The target is the methyltransferase small domain-containing protein from a Flavobacteriales bacterium.

Target sequence: MKIISGSKKSHVIRAPNNLSIVRPTSGLVKESLFNILNNYFIFNEIKVLDLYAGIGNISYEFGSRGCNEIDSVDINFRCTNFIKKMAKELNFKIKTFTLSVDKFIMKNESKYDIIFADPPYPFLDKKYTDLINSIFDFNMINKGGLLVIEHHKKIELNKHKMFYFDKTYGGTTLSFFKKASL

Starting minibinder: MILHGLSRRFRRRLLRDPKFAKYYRALRRLLKEFFRAVQRGEATEEDRERFVAQRAYLRAQLRREKERIRRR

Predicted structure:
């Protein structure tokens, strides 16, 4: 994979063969995501959370764009260890957590300006709703912050009370959620 | 994460302290019960308000006891 912008723009990251990438992240989807986020945030002033981080594709984009407070969560130690090594190599401030997302949510004491989640397949509609509810009910998002979920376009999340908007790119949808201001 | 980043020895000291252990167990129970309620769609607005207050109280107690034990 390749970093799109920032201090490490065009840097190629090669994951070991034993780290499976079931769904390659589209460069178009990633570019669109960060163009959208750039409308809402100054990246060096925010704290971000990357849930189901995998080999760190989204985490490195935040680091390259100047974010200095990045938490990356994945249940697979080989993934979080790869992120830790890559963060050191690229001089990114990424803190890794090797545990399930459910356990992370329960134990988390931080608030974030951006939470990104790309859950693995199969993740049924109810599982997405449970995830969204847990993040908001555990009060994990700062005022003005966004939850972003990457999912298959056939999953519909736009009925959730925290839903803000979505964007679809081929077979993939990015759904955005924010804390109600009421 | 009250225990995150602590040495293995210090973590054991905390968990063996009766007062710290009591608050820690209460916090774990609170977190698990609320998480289950959220997943079942059973969390009311009153439940959320109570959860936030109780979590803040227990976290404050744990931080106080952690500092007490660290100074020994």
């Amino acid at each position: 994979m390749k970093i799109i912008s920032g201090s490490k723009k065009s840097h190629v990251i090669r994951a070991p063969n034993n780290l499976s990438i079931v769904r390659p992240t589209s460069g178009l989807v990633k570019e669109s995501l960060f163009n959208i986020l750039n409308n809402y945030f100054i990246f060096n002033e925010i704290k971000v959370l990357d849930l189901y981080a995998g080999i760190g594709n989204i985490s490195y984009e935040f680091g390259s764009r100047g974010c200095n407070e990045i938490d990356s969560v994945d249940i697979n130690f080989r993934c979080t260890n790869f992120i830790k090594k890559m963060a050191k190599e690229l001089n990114f401030k990424i803190k890794t957590f090797t545990l399930s997302v459910d356990k992370f949510i329960m134990k988390n004491e931080s608030k974030y300006d951006i939470i990104f989640a790309d859950p693995p397949y199969p993740f049924l509609d109810k599982k997405y709703t449970d995830l969204i509810n847990s993040i908001f009910d555990f009060n994990m998002i700062n005022k003005g912050g966004l939850l972003v979920i990457e999912h298959h376009k056939k999953i519909e999340l736009n009925k959730h009370k925290m839903f803000y908007f979505d964007k679809t790119y081929g077979g993939t949808t990015l759904s955005f959620f924010k804390k109600a201001s009421l | 994460m009250i225990l995150h980043g602590l040495s293995r020895r210090f973590r054991r000291r905390l968990l063996r302290d009766p007062k710290f252990a009591k608050y820690y167990r209460a916090l774990r129970r609170l977190l698990k019960e609320f998480f289950r309620a959220v997943q079942r769609g059973e969390a009311t607005e009153e439940d959320r308000e109570r959860f936030v207050a109780q979590r803040a109280y227990l976290r404050a107690q744990l931080r106080r006891e952690k500092e007490r034990i660290r100074r020994r």

Every structure and binding outcome here comes from computation, not measurement.

## Variant 1: H4Y, Q39M

Binder H4, in the N-terminal loop, rests against target F97, while Q39, in helix 2, hydrogen-bonds through its backbone to target K126. Here's what H4Y and Q39M do together: they raise predicted affinity, making this the current lead.

Y4 keeps F97, reaches K95 and bonds to the backbone of target T96. M39 keeps the K126 bond and adds contact with target D130. Either edit could supply the gain by covering more surface.

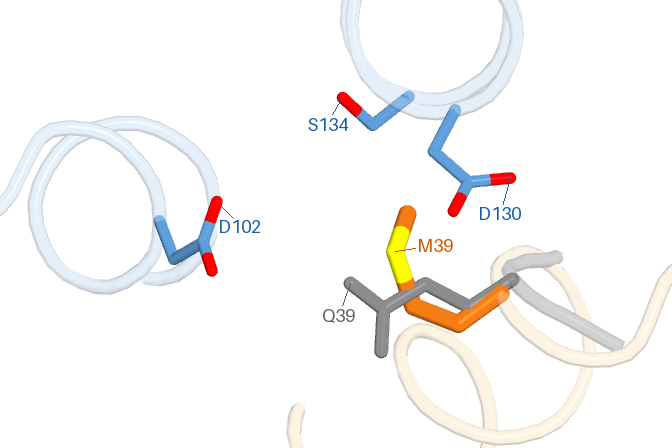
Q39M beside target D102, D130 and S134, with the old side chain gray, the new one orange and target residues blue. Dashes in these pictures mark polar contacts in a single prediction; the text follows the consensus of the predictions, so the two can differ.

## Variant 2: V52Y

Binder V52, in helix 3, has no consistent contact with the target. One would expect the V52Y variant to bind far more tightly than the current lead, and it takes over.

Y52 lies against target D137 and N139 and hydrogen-bonds to the D137 backbone. Tyrosine probably spans a gap that valine cannot, bringing a hydroxyl to the end of a target helix.

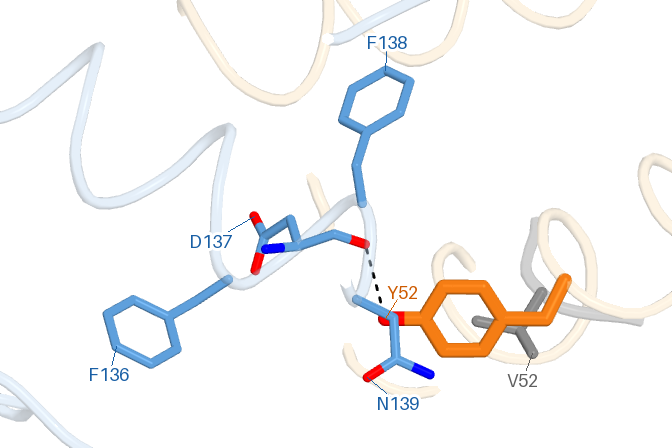
V52Y with target F136, D137, F138 and N139.

## Variant 3: Y4H, R59L

Binder Y4 touches target K95, T96 and F97. R59, in helix 3, forms a salt bridge with target E109 and bonds to the N108 backbone. The binder bearing Y4H and R59L is predicted to underperform the current lead badly, so both edits are dropped.

H4 loses the T96 bond, and L59 still touches E109 but can form neither of arginine's polar interactions. Losing the charge pair is a plausible cause, though the edits are not separated.

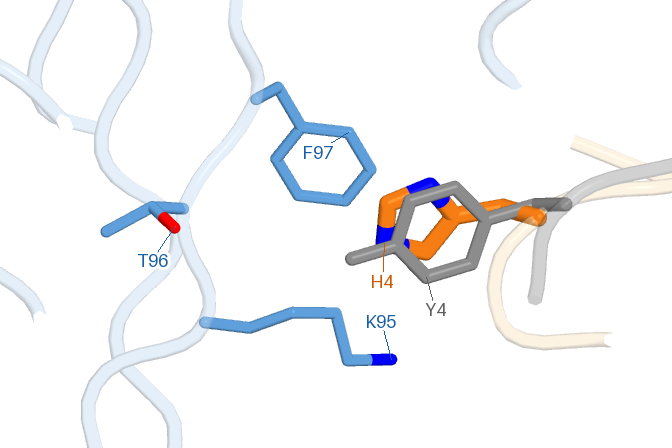
Y4H with target K95, T96 and F97.

## Variant 4: I2F, L14H, L31K

Binder I2 bonds through its backbone to target E109, L14 in helix 1 makes no lasting target contact, and L31 in helix 2 sits against target M106. With I2F, L14H and L31K in place, predicted binding falls steeply, and none is kept.

The complex cannot be modelled reliably, so there are no new contacts to read. Lysine may suit the nonpolar M106 poorly, but the other edits could also be responsible.

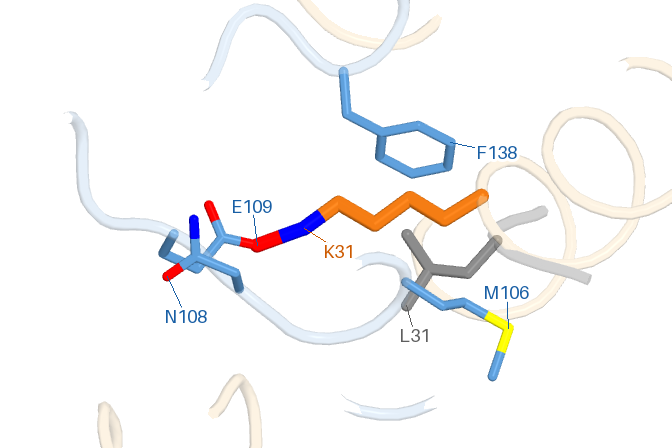
L31K with target M106, N108, E109 and F138.

## Variant 5: F34M, F35W, V38T

In binder helix 2, F34 touches target D137 and F138, F35 touches D102, M106 and F138, and V38 touches N133, S134 and D137. F34M, F35W and V38T together raise predicted affinity, giving a new current lead.

M34 keeps the same partners, W35 extends to target I105 and S134, and T38 adds a hydrogen bond to D137. The larger ring may fill the space between the target helices better, while threonine offers a hydroxyl at about valine's size. The credit belongs to the set.

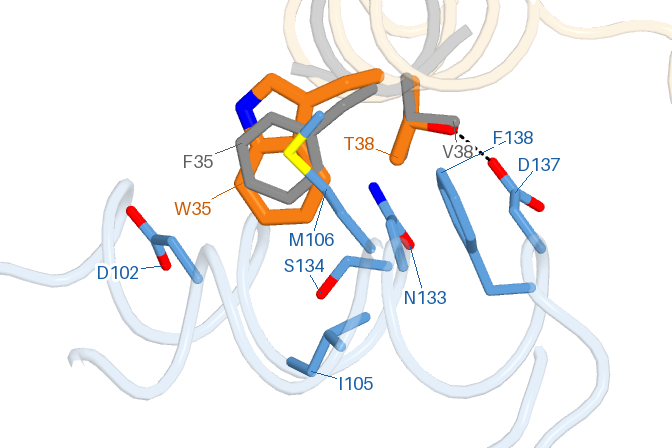
F35W and V38T with target D102, I105, M106, N133, S134, D137 and F138.

## Variant 6: Y4R

In the current lead, binder Y4 now touches only target F97. One would expect the Y4R variant to bind about as tightly, so Y4 stays.

R4 contacts target F97 and K95 and bonds to the T96 backbone. It also puts a positive charge near that of K95, which may cancel the benefit.

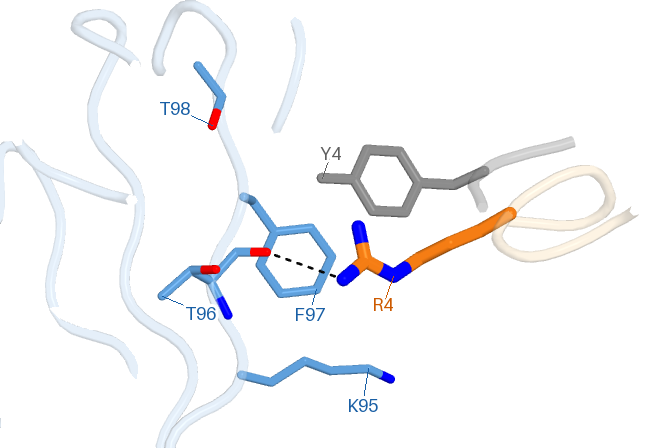
Y4R with target K95, T96, F97 and T98.

## Variant 7: A43V

Binder A43, in the loop after helix 2, just grazes target D137. The binder bearing A43V performs much like the current lead in the prediction, and the edit is not carried forward.

V43 makes fuller contact with D137, but nonpolar bulk beside a carboxylate probably earns little.

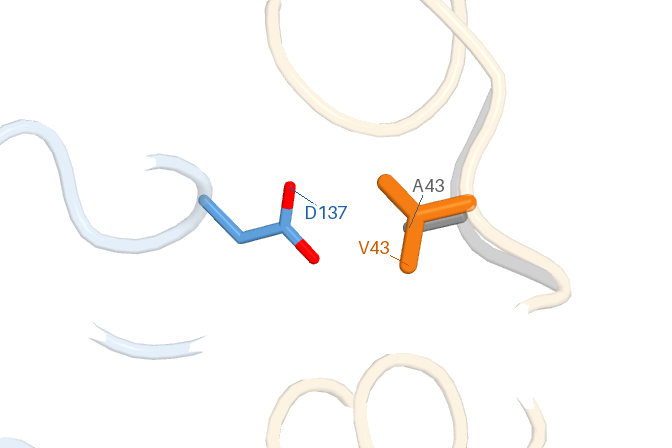
A43V with target D137.

## Variant 8: K32L, Y52S, R63K

Binder K32 brushes target M106, and R63 brushes E109. Y52 lies against target D137 and N139, bonding here to the backbones of both F136 and D137. With K32L, Y52S and R63K in place, predicted binding falls, and the current lead stands.

L32 settles against M106, but K63 loses touch with the target and S52 only skims N139. Serine has a hydroxyl without tyrosine's reach, which likely matters given the gain from V52Y alone.

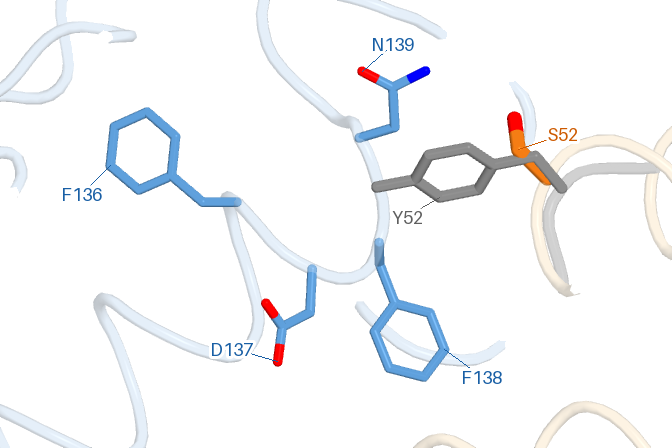
Y52S with target F136, D137, F138 and N139.

## Variant 9: L31H, M34H, F51R

Binder L31 covers target M106, M34 touches D137 and F138, and F51 in helix 3 also meets F138. The modelled effect of L31H, M34H and F51R is a large drop in affinity, so all are discarded.

H31 and H34 bond to the backbones of target M106 and D137, respectively. However, R51 leaves the target, and binder R55 loses its bond to the F138 backbone. New hydrogen bonds apparently cannot replace nonpolar cover on this patch.

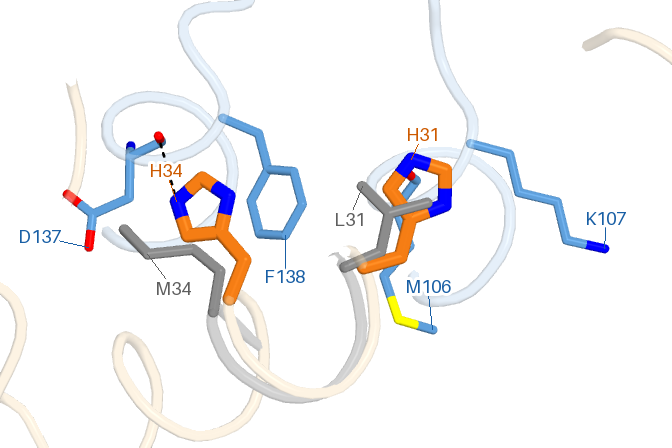
L31H and M34H with target M106, K107, D137 and F138.

## Variant 10: T38Y, F51P

Binder T38 nestles against target N133, S134 and D137, bonding to the last, while F51 contacts F138. One would expect the variant with T38Y and F51P to bind far more weakly than the current lead, which stays.

No dependable binding mode emerges. Tyrosine may be too large for position 38, and proline may disrupt helix 3.

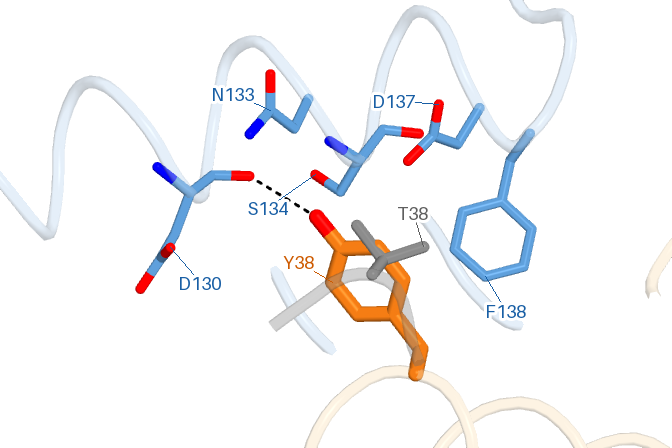
T38Y with target D130, N133, S134, D137 and F138.

## Variant 11: T38K

This edit changes only binder T38, the hydrogen-bond partner of target D137. The binder bearing T38K is predicted to fall far short of the current lead and is set aside.

Again, the binder cannot be placed with confidence. Although lysine could in principle pair with D137, the site seems to need a small residue, as valine and threonine both fit.

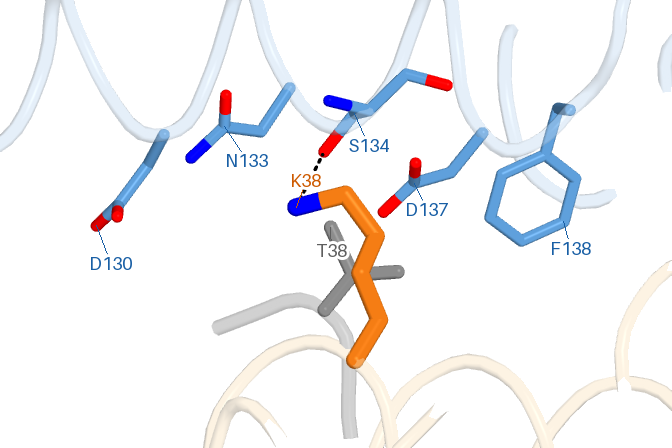
T38K with target D130, N133, S134, D137 and F138.

## Variant 12: M1Y, A43S, Y52M

Binder M1 touches target F97, F104 and K107, A43 grazes D137, and Y52 bonds to the F136 and D137 backbones. With M1Y, A43S and Y52M in place, computed binding falls, and the edits are dropped.

Y1 gains a backbone bond with target K107 but gives up F97 and F104. S43 bonds to D137, while M52 retains only N139. Lost aromatic partners at position 1 and the missing hydroxyl at 52 could both contribute.

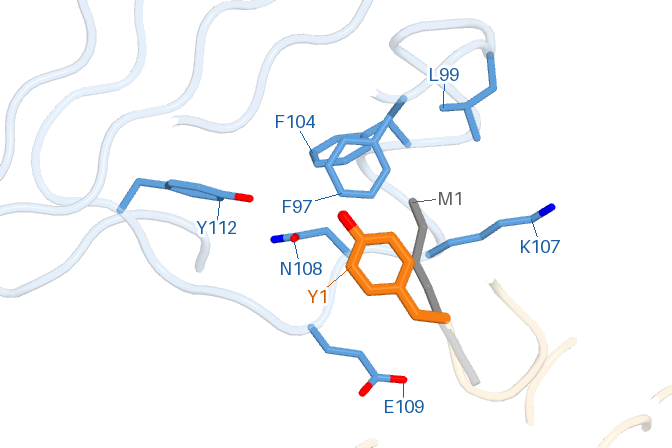
M1Y with target F97, L99, F104, K107, N108, E109 and Y112.

## Variant 13: M1E, L31H, R55Y

Binder M1 sits against target F97, F104 and K107, L31 covers M106, and R55 in helix 3 bonds to the F138 backbone. M1E, L31H and R55Y sharply lower predicted affinity, leaving the current lead in place.

The binder shifts to a different position, with E1 at target K126, H31 at P122 and L124, and Y55 at L124, D125 and I155. Changing these anchors together probably undermines the original arrangement.

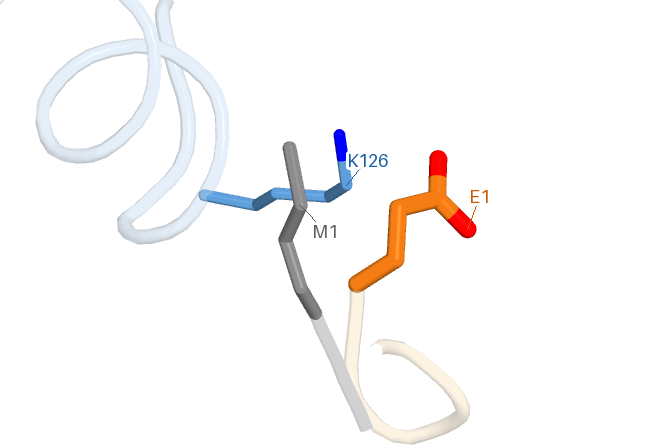
M1E with target K126, with the old binder laid onto the new pose.

## Variant 14: Y4A, L31F, F51L

Binder Y4, L31 and F51 contact target F97, M106 and F138, respectively. One would expect the variant with Y4A, L31F and F51L to bind much more weakly, and it is not kept.

A4 no longer reaches the target, and binder Y52 stops resting on target D137. F31 and L51 keep their partners, so shape may matter as well as hydrophobicity, but the contacts do not fully explain so large a loss.

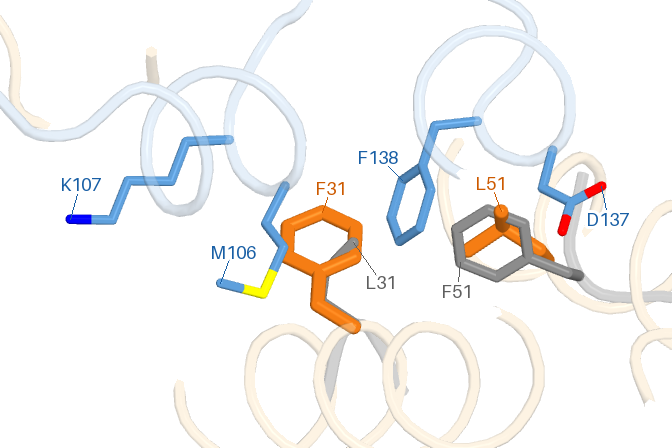
L31F and F51L with target M106, K107, D137 and F138.

## Variant 15: R55L, R59Y

Binder R55 bonds to the backbone of target F138, while R59 bonds to the K107 and N108 backbones and pairs with E109. The binder bearing R55L and R59Y is predicted to do far worse than the current lead, so both arginines stay.

L55 loses contact, and Y59 merely leans on E109. Backbone carbonyls and a carboxylate likely need the donors and positive charge that arginine supplies.

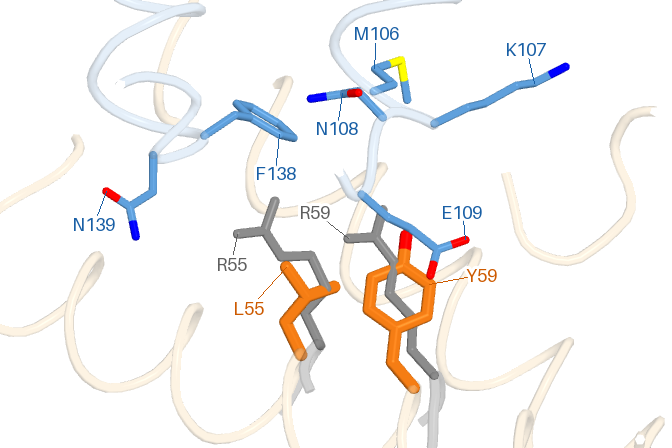
R55L and R59Y with target M106, K107, N108, E109, F138 and N139.

## Variant 16: M39F

Binder M39 touches target D130 and bonds through its backbone to K126. With M39F in place, predicted binding falls sharply, and M39 is retained.

F39 keeps D130 but loses the K126 bond. A rigid ring may push the end of helix 2 out of position, whereas flexible glutamine and methionine both allow that bond.

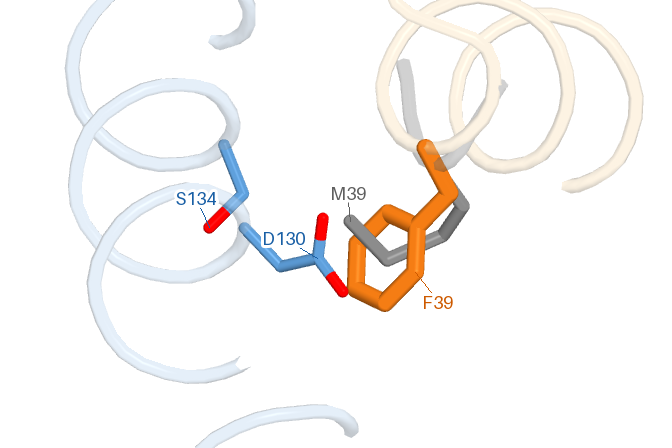
M39F with target D130 and S134.

## Variant 17: R55K

Binder R55 donates a hydrogen bond to the backbone of target F138. R55K lowers predicted affinity, so the current lead is unchanged.

K55 hardly reaches F138, and binder R59 loses its bond to the target K107 backbone. Since the charge is preserved, arginine's length and hydrogen-bond geometry are probably what count.

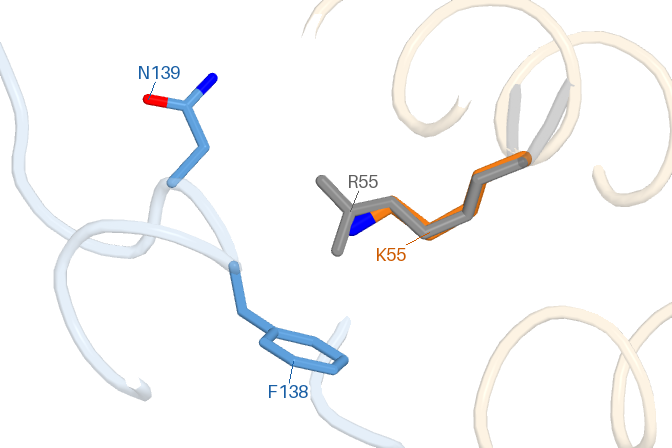
R55K with target F138 and N139.

## The best design

The best overall is variant 5, which carries H4Y, F34M, F35W, V38T, Q39M and V52Y. Its modelled interface is confident, and it is predicted to bind far better than the start.

Final sequence: MILYGLSRRFRRRLLRDPKFAKYYRALRRLLKEMWRATMRGEATEEDRERFYAQRAYLRAQLRREKERIRRR

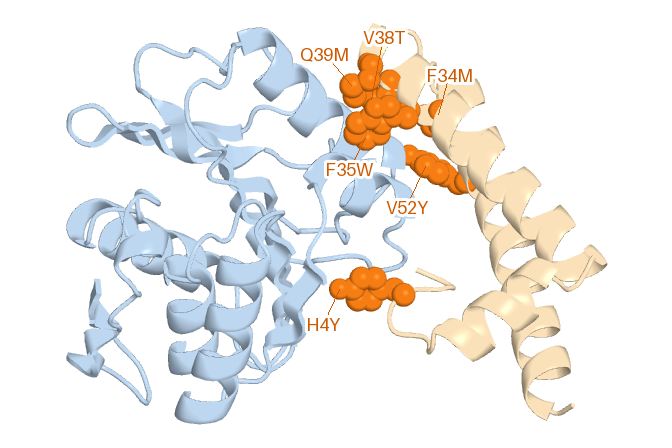
The final complex, with the target pale blue, the binder pale orange and side chains that differ from the start as orange spheres.

## What this target wants

The predictions favor nonpolar cover over target I105, M106 and F138, provided by binder L31, M34, W35 and F51. Variants placing polar or charged residues there fare poorly, though always with several edits at once. Binder position 38 favors a small side chain such as threonine, and 39 a flexible one such as methionine.

Around that patch, the predictions favor long side chains that reach the target's backbone. Binder Y52, at target F136 and D137, is the clearest single gain. Arginine is preferred at 55, even over lysine, and appears valuable at 59, where it also pairs with target E109. Near target F97, the best design keeps M1, and position 4 accepts tyrosine or arginine.

The changes to avoid are long or bulky residues at binder position 38, phenylalanine at 39, and replacing Y52 or either arginine. Extra contact alone, as with A43V, brings no predicted benefit.